Engineer: The target is a bacterial S-methyl-5'-thioinosine phosphorylase, with this sequence: MKVAFISGTSIVNSDLFASWERSSVDTAYGRVDYRRSGDFVLVNRHGPGVPRPPHSINHRANVRALHDLGFAQVVSLNSVGSLKPELPPGTFVSCSDYVCLQQGPATYFDDELKGGAPGIANTLIPLLVEKLAPEFEIRTGKTYVQMRGPRFETKAEIRVVRDWGDVIGMTAAHEADLCTELGLSYNSLALVDNYANGLCDTEIDFAKFRDLVRANQRRVNRLFERMLEILG

The starting minibinder is: SSYMEILLELVEKLKEKFKDDPKAMEILSQLRRDIENVDFVEAIDKLNRIDERAKARGDEEAYQILVQNLYTITILMLY

The predicted pose of the binder on its target:
């Protein structure tokens, strides 16, 4: 099955992908570097080259490249903060809907009206949820709140948006919008890295953040290993 | 011209503030290598170790530099 993955720098640089071929493709929106093994490709959303912060990610290039390479299925792993006490750091979720009000939707059609059903297709998520269990539990049916970044949201910002959804991030809504415009099925996976500011009476604790990132790096590598097995 | 250059400049500012602390200078050299190798998990570890030393000195400017580095690295590492 041809499946394209979008993830971040720490996954693309992992040993799991060390034997994958490096390649690139030029699009009207920029060059995109990718890793390839058979029917699978992997794009670092923050590339090419030196990683870009969330607010300057070239989403148009990334998604267009996958379309031009002939992919119809996109599986994304995004970092998120939790807006719900019951979704603690380390939880995997799948989002089925999103809110993107702060910065508006991403689009290929700057001067045209183009239709498309908004949303997240998640066509592969039922299979992944079934086959990843019991090793991985994926909490489905979540709502993603998109913010611009680059900084984490303030306590006051969280108080405004905490009832808008279940998780908060800086990337997935644009990927979903652009996939919809090009007819690609977007499959949402996210990892909770932290509680949103003020949710559990905590500010960002850098030592705890370090420990969480270390603990989750191996879990995410294992998750990808399992997904490649399931989808291969 | 990139976030990499910004991070490395911030590391050099920290080196200037800790130039009389040989242990901190060693940690900052390791931090520079981690950033250059895009090993952000290890980079965060070095930032935390320098943060402990900045707090011990009460150096608010060093703390602000550390917060900028950690924030930037965190964003670049997110999935």
């Amino acid at each position: 099955m041809k499946v394209a993955f979008i993830s971040g720098t720490s996954i693309v640089n992992s040993d799991l992908f060390a034997s994958w071929e490096r390649s690139s493709v030029d699009t009207a929106y920029g060059r995109v570097d990718y890793r390839r093994s058979g029917d699978f490709v992997l794009v670092n959303r923050h590339g090419p080259g030196v990683p870009r912060p969330p607010h300057s990610i070239n989403h148009r290039a990334n998604v267009r490249a996958l379309h031009d390479l002939g992919f119809a299925q996109v599986v994304s792993l995004n970092s998120v903060g939790s807006l719900k006490p019951e979704l603690p750091p380390g939880t995997f979720v799948s989002c089925s809907d999103y809110v993107c009000l702060q910065q508006g939707p991403a689009t290929y059609f700057d001067d045209e009206l183009k239709g498309g059903a908004p949303g997240i297709a998640n066509t592969l998520i039922p299979l992944l949820v079934e086959k990843l269990a019991p090793e991985f539990e994926i909490r489905t049916g979540k709502t993603y709140v998109q913010m611009r970044g680059p900084r984490f949201e303030t306590k006051a910002e969280i108080r405004v948006v905490r009832d808008w959804g279940d998780v908060i991030g800086m990337t997935a809504a644009h990927e979903a919008d652009l996939c919809t415009e090009l007819g690609l099925s977007y499959n949402s996976l996210a990892l909770v890295d932290n509680y949103a500011n003020g949710l559990c009476d905590t500010e960002i604790d850098f030592a705890k953040f370090r420990d969480l990132v270390r603990a989750n790096q191996r879990r995410v590598n294992r998750l990808f290993e399992r997904m490649l097995e399931i989808l291969g | 011209s990139s976030y990499m250059e910004i991070l490395l400049e911030l590391v050099e500012k920290l080196k200037e503030k800790f130039k009389d602390d040989p242990k901190a200078m060693e940690i900052l050299s390791q931090l520079r290598r981690d950033i250059e190798n895009v090993d952000f998990v290890e980079a965060i570890d070095k930032l935390n170790r320098i943060d402990e030393r900045a707090k011990a000195r009460g150096d608010e400017e060093a703390y602000q530099i550390l917060v900028q580095n950690l924030y930037t690295i965190t964003i670049l590492m997110l999935y």

Analyst: All structures and binding outcomes here are computed predictions, not measurements.

Engineer: Does the I44D+I75M+Y79A variant outperform the starting design?

Analyst: No, it is predicted to underperform, so the start remains the parent. There, binder Ile44 rests on target Phe209 and Arg210, and Ile75 on target Pro54 and Pro150. Binder Tyr79 touches target Ile11, Leu77, Leu191 and Val220, and its backbone hydrogen-bonds to Arg45. Losing nonpolar packing may be the cost, but the variant has no reliable modelled position, and no single change can be blamed.

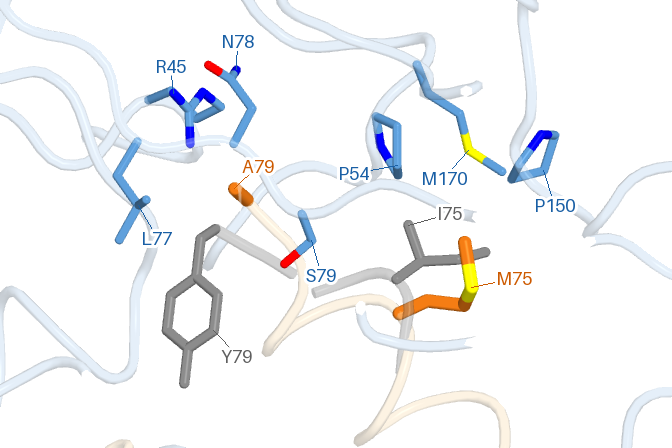
Binder changes Y79A and I75M, with old side chains gray and new ones orange, near target Arg45, Pro54, Leu77 and Pro150 in blue. These views use one predicted model apiece and draw its polar contacts as dashes; a bond that most other predictions lack is treated as absent in the text.

Engineer: Should D45A+I75V+L76A go into affinity maturation?

Analyst: No; it is predicted to undermine binding. Binder Asp45 forms salt bridges with target Arg210 and Arg214, while Ile75 and Leu76 cover the target's proline-rich loop from Pro51 to Pro54. Each change shortens a side chain, plausibly loosening the fit, though the variant's placement is too uncertain to tell.

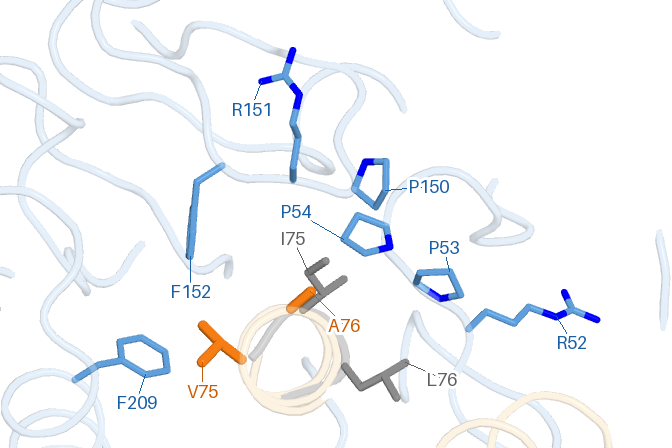
I75V and L76A laid onto the parent's pose, near target Arg52, Pro53, Pro54 and Pro150.

Engineer: What is your best estimate for Y3I: does it strengthen, weaken or preserve binding?

Analyst: Preserves it, by this prediction, and the parent stays. In the binder's first helix, isoleucine meets target Pro53 just as tyrosine does, which suggests that this contact needs no aromatic ring.

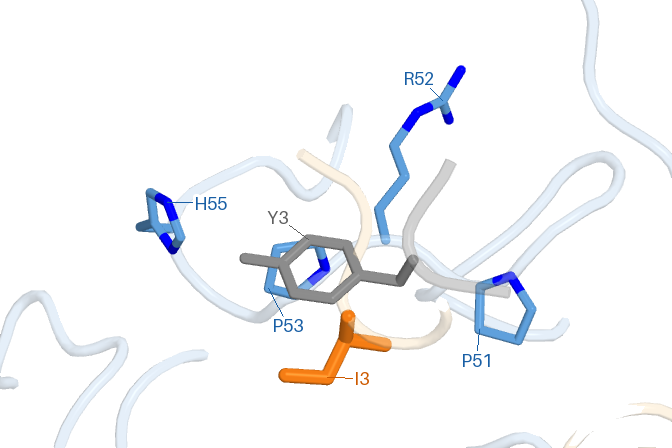
Y3I beside target Pro51, Arg52, Pro53 and His55.

Engineer: Evaluate the effect of D45Y on affinity.

Analyst: There is no discernible effect on predicted affinity, so it is not adopted. Tyrosine, in the binder's third helix, still lies against target Arg210 and Arg214, but the aspartate's salt bridges go, as does the one from binder Glu42 to Arg214. Binder Tyr63 gains contact with target Phe206. Either packing compensates or these charge pairs contribute little.

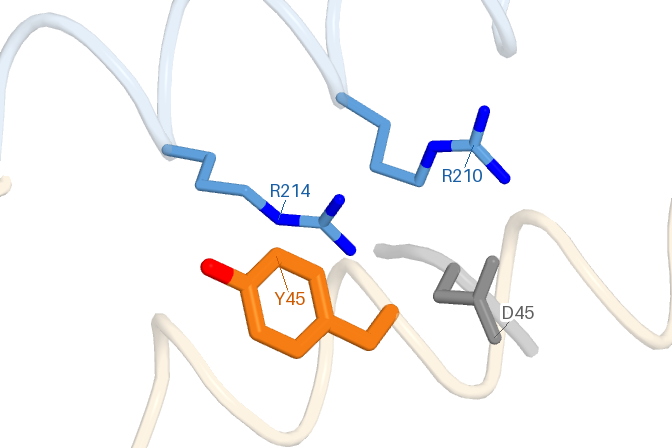
D45Y beside target Arg210 and Arg214.

Engineer: Does Y71F bind better than the parent?

Analyst: No, they are predicted to perform alike, and Tyr71 stays. Without its hydroxyl, this ring in the binder's fourth helix moves from target Phe152 to Ile204, Phe206 and Phe209, perhaps an even trade of nonpolar surfaces.

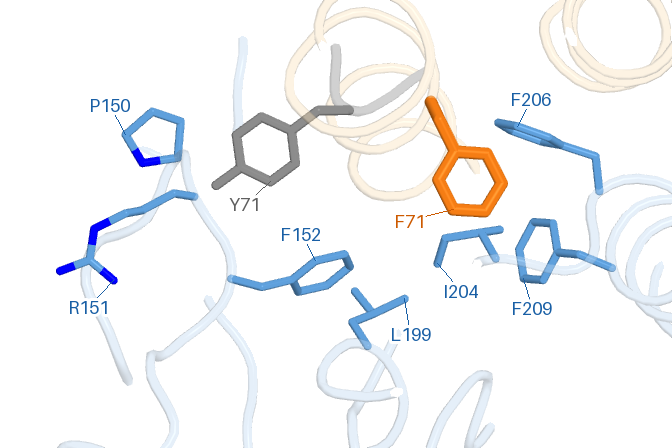
Y71F with target Phe152, Ile204, Phe206 and Phe209.

Engineer: Is D45H one to take into affinity maturation?

Analyst: It is optional; modelled binding seems unaffected, and the parent keeps Asp45. Histidine stays against target Arg210 and Arg214 and hydrogen-bonds to the latter, while the salt bridges from binder positions 42 and 45 disappear. Again, a negative charge at 45 looks dispensable.

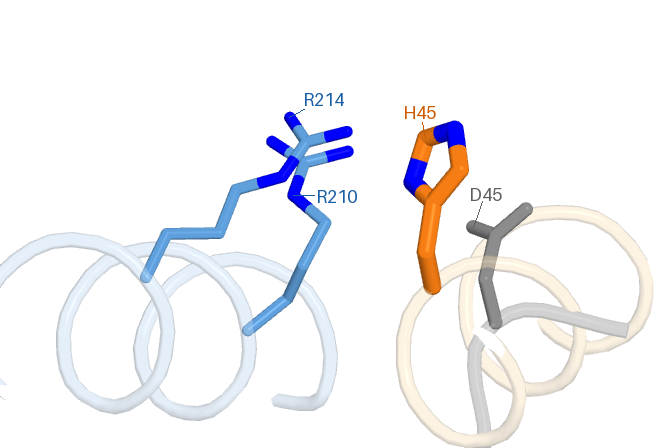
D45H beside target Arg210 and Arg214.

Engineer: Would you expect N48A to strengthen, weaken or preserve binding?

Analyst: The prediction is that it strengthens it greatly, and this variant becomes the parent. Asn48, in the binder's third helix, touches target Ala207, whereas alanine sits against Phe206 and Arg210. Binder Leu47 and Tyr63 also reach target Phe206, and Val67 reaches target Ile204, although binder Tyr79 loses some contacts. A small, helix-friendly side chain probably lets the binder close around Phe206 without burying a polar amide.

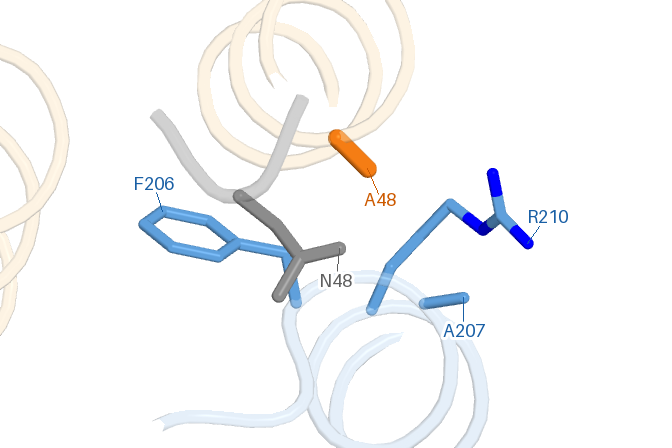
N48A with target Phe206, Ala207 and Arg210.

Engineer: How does A48D affect affinity?

Analyst: Predicted affinity decreases, so Ala48 stays. Aspartate still touches target Phe206, and it adds a hydrogen bond to the Ala207 backbone and a salt bridge with Arg210. Those contacts look favorable, but they may not repay the cost of stripping water from a charge beside an aromatic ring.

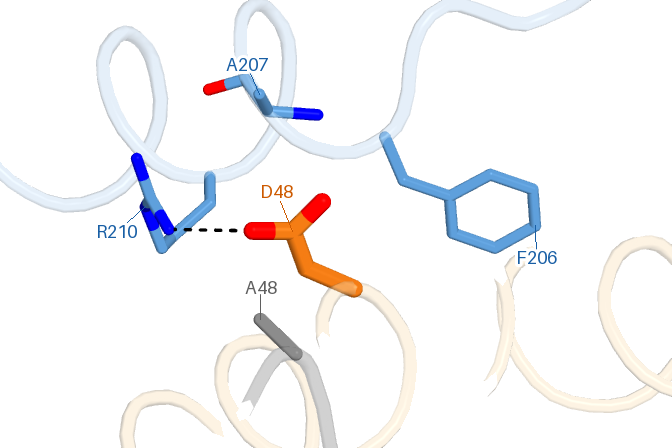
A48D with target Phe206, Ala207 and Arg210.

Engineer: Does L78F outperform the parent?

Analyst: Yes, it is predicted to bind better, and it joins N48A in the parent. Leu78, in the binder's tail, touches target Asp193. Phenylalanine instead meets target Ser79 and Phe152, with its backbone hydrogen-bonded to His46. Next door, binder Tyr79 trades contacts with target Val80 and Gly81 for Arg45 and Leu77. The larger ring may fill this site better and reseat the tail.

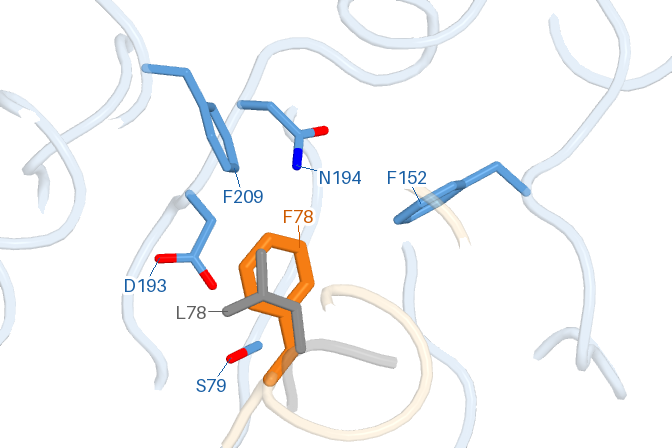
L78F with target Ser79, Phe152, Asp193 and Phe209.

Engineer: Should V38Q go into the maturation round?

Analyst: No; it seems to undermine computed binding. In the binder loop before the third helix, glutamine keeps valine's contact with target Pro51 and adds a hydrogen bond from its backbone to Asn13. However, binder Tyr79 loses target Leu77 and Leu191. A polar side chain may be a poorer partner for the proline ring.

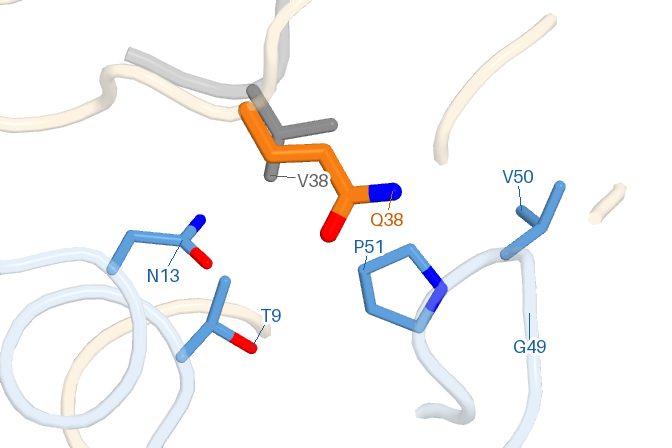
V38Q near target Thr9, Asn13 and Pro51.

Engineer: What is your estimate for L66Y?

Analyst: It weakens binding greatly, by this prediction, and is dropped. Both residues touch target Phe206 from the binder's fourth helix, but with tyrosine, binder Tyr63 and Val67 lose that ring, and Met4 loses target Pro51. The extra bulk may disturb the cluster around Phe206, outweighing new contacts in the tail.

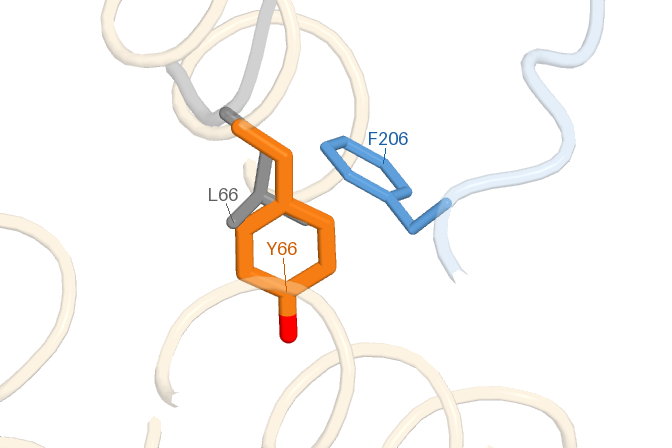
L66Y beside target Phe206.

Engineer: Evaluate D45Y+L47W+Y71E.

Analyst: Predicted affinity decreases sharply, so the parent stands. Tyr45 gives up the salt bridges to target Arg210 and Arg214. Trp47 finds no stable partner where leucine touches target Phe206, and binder Ala48 loses that ring too. Binder position 71 leaves target Ile204 and puts a charge against Phe152. D45Y alone is neutral in an earlier parent, so suspicion falls on the other changes, but neither is isolated.

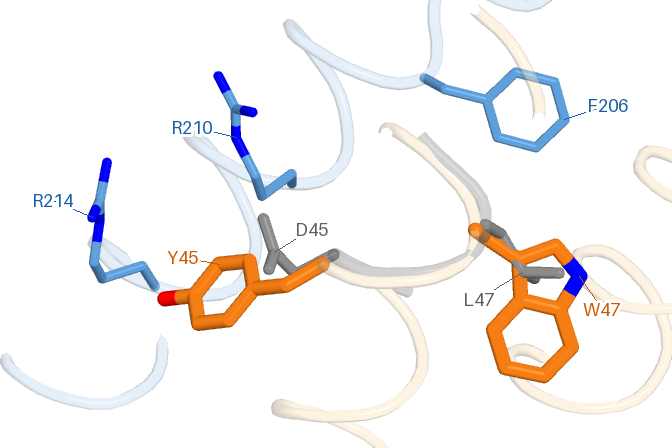
D45Y and L47W with target Phe206, Arg210 and Arg214.

Engineer: Does Y79A outperform the parent at binding?

Analyst: No, they are predicted to perform alike, and Tyr79 is retained. The binder's terminal tyrosine nestles among target residues including Ile11, Leu77, Leu191 and Val220, with backbone hydrogen bonds to Arg45 and Ser79. Alanine instead touches target Pro54 and bonds through its backbone to His46. The contacts do not explain why so much packing is expendable, though the tail may simply have alternative resting places.

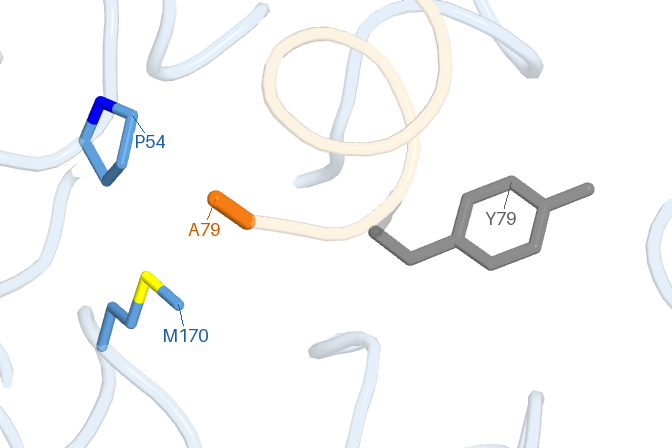
Y79A, with the old binder laid onto the new pose, near target Pro54 and Met170.

Engineer: Does D51S belong in affinity maturation?

Analyst: It is optional; predicted binding seems unaffected, and it is left out. Aspartate and serine both touch target Phe206 from the binder's third helix, so that contact apparently does not depend on the charge.

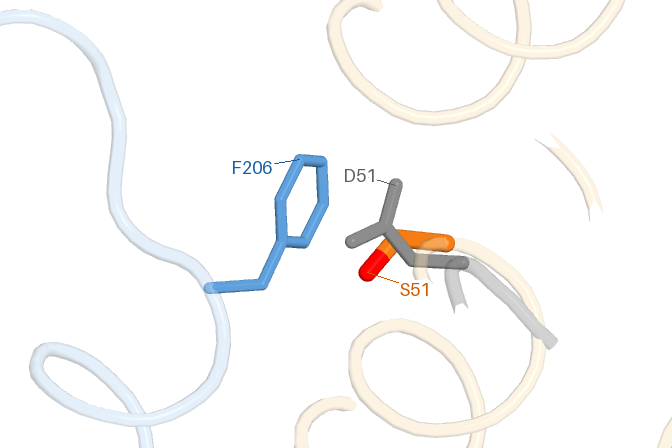
D51S beside target Phe206.

Engineer: Does L66I strengthen, weaken or preserve binding?

Analyst: It weakens it greatly, as computed, so Leu66 stays. Isoleucine still touches target Phe206, and binder Phe40 even gains target Pro51, so the contacts offer no explanation. Since tyrosine also fares badly here, leucine's particular shape may matter; isoleucine branches closer to the backbone and suits a helix less well.

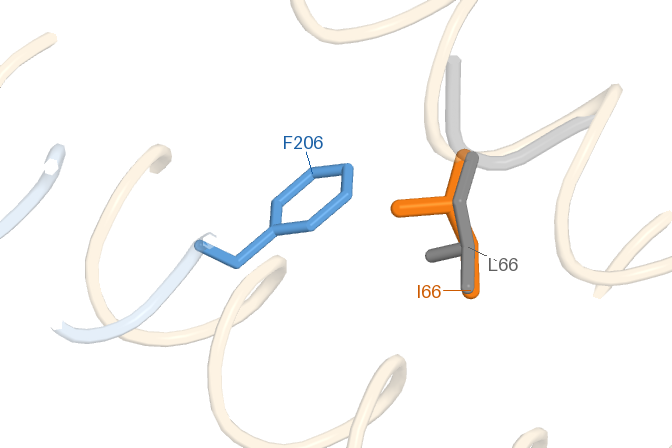
L66I beside target Phe206.

Engineer: What is the effect of V38I+T74V+I75L on affinity?

Analyst: Predicted affinity increases, and the changes are carried forward together. Binder Ile38 keeps target Pro51 and adds a backbone hydrogen bond to Asn13, though Gln38 makes that bond without benefit. In the fourth helix, Val74 swaps threonine's hydroxyl for a methyl, keeping target Phe152 and Phe209 but losing Leu199. Binder Leu75 keeps target Pro54 and Pro150 and trades Pro53 for Met170. A better nonpolar fit is plausible, but no single change can take the credit.

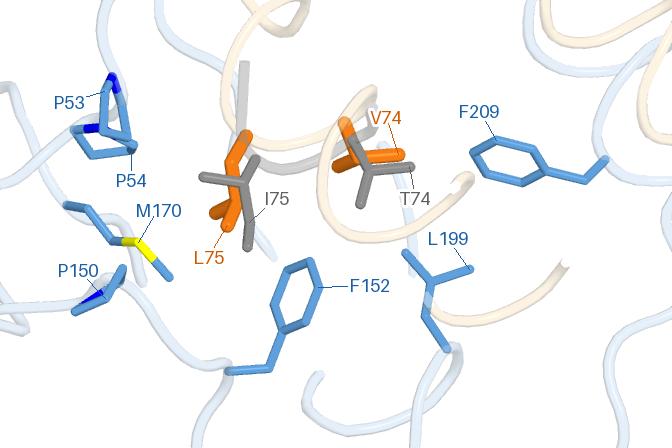
I75L and T74V with target Pro54, Pro150, Phe152, Met170 and Phe209.

Engineer: Which design is best overall?

Analyst: The one carrying V38I+N48A+T74V+I75L+L78F, which is predicted to bind far better than the start and has a confidently modelled interface. Its sequence is: SSYMEILLELVEKLKEKFKDDPKAMEILSQLRRDIENIDFVEAIDKLARIDERAKARGDEEAYQILVQNLYTIVLLMFY

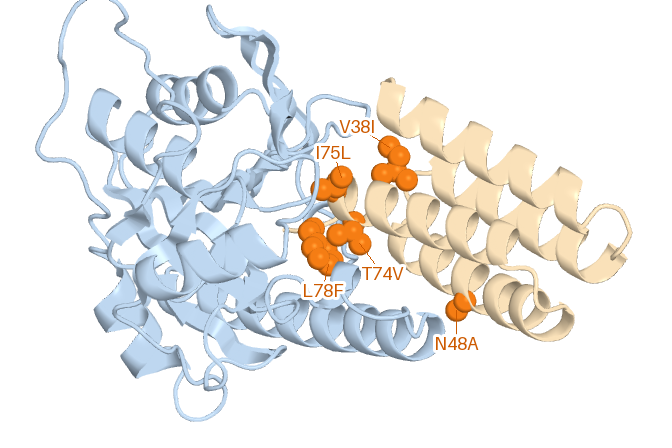
The final complex, with the target pale blue, the binder pale orange and side chains that differ from the start as orange spheres.

Engineer: What does this target want from a binder?

Analyst: The predictions chiefly favor a snug, mostly nonpolar cradle for target Phe206, built from binder Leu47, Ala48, Tyr63, Leu66, Val67 and Leu70. They prefer small alanine to asparagine or aspartate at 48, and leucine to tyrosine or isoleucine at 66.

They also favor an aromatic ring at binder position 78 and, as a group, aliphatic side chains at 38, 74 and 75 against the target's prolines and phenylalanines. Binder Ile44 and Leu76 add nonpolar packing, though neither is varied alone. Binder positions 3, 45, 51 and 79 tolerate the single changes tried, and 71 accepts either tyrosine or phenylalanine.

The predictions argue against glutamine at 38, reshaping the cradle with bulkier residues, and removing several nonpolar contacts at once. On this surface, an added hydrogen bond or salt bridge is by itself a poor guide to predicted binding.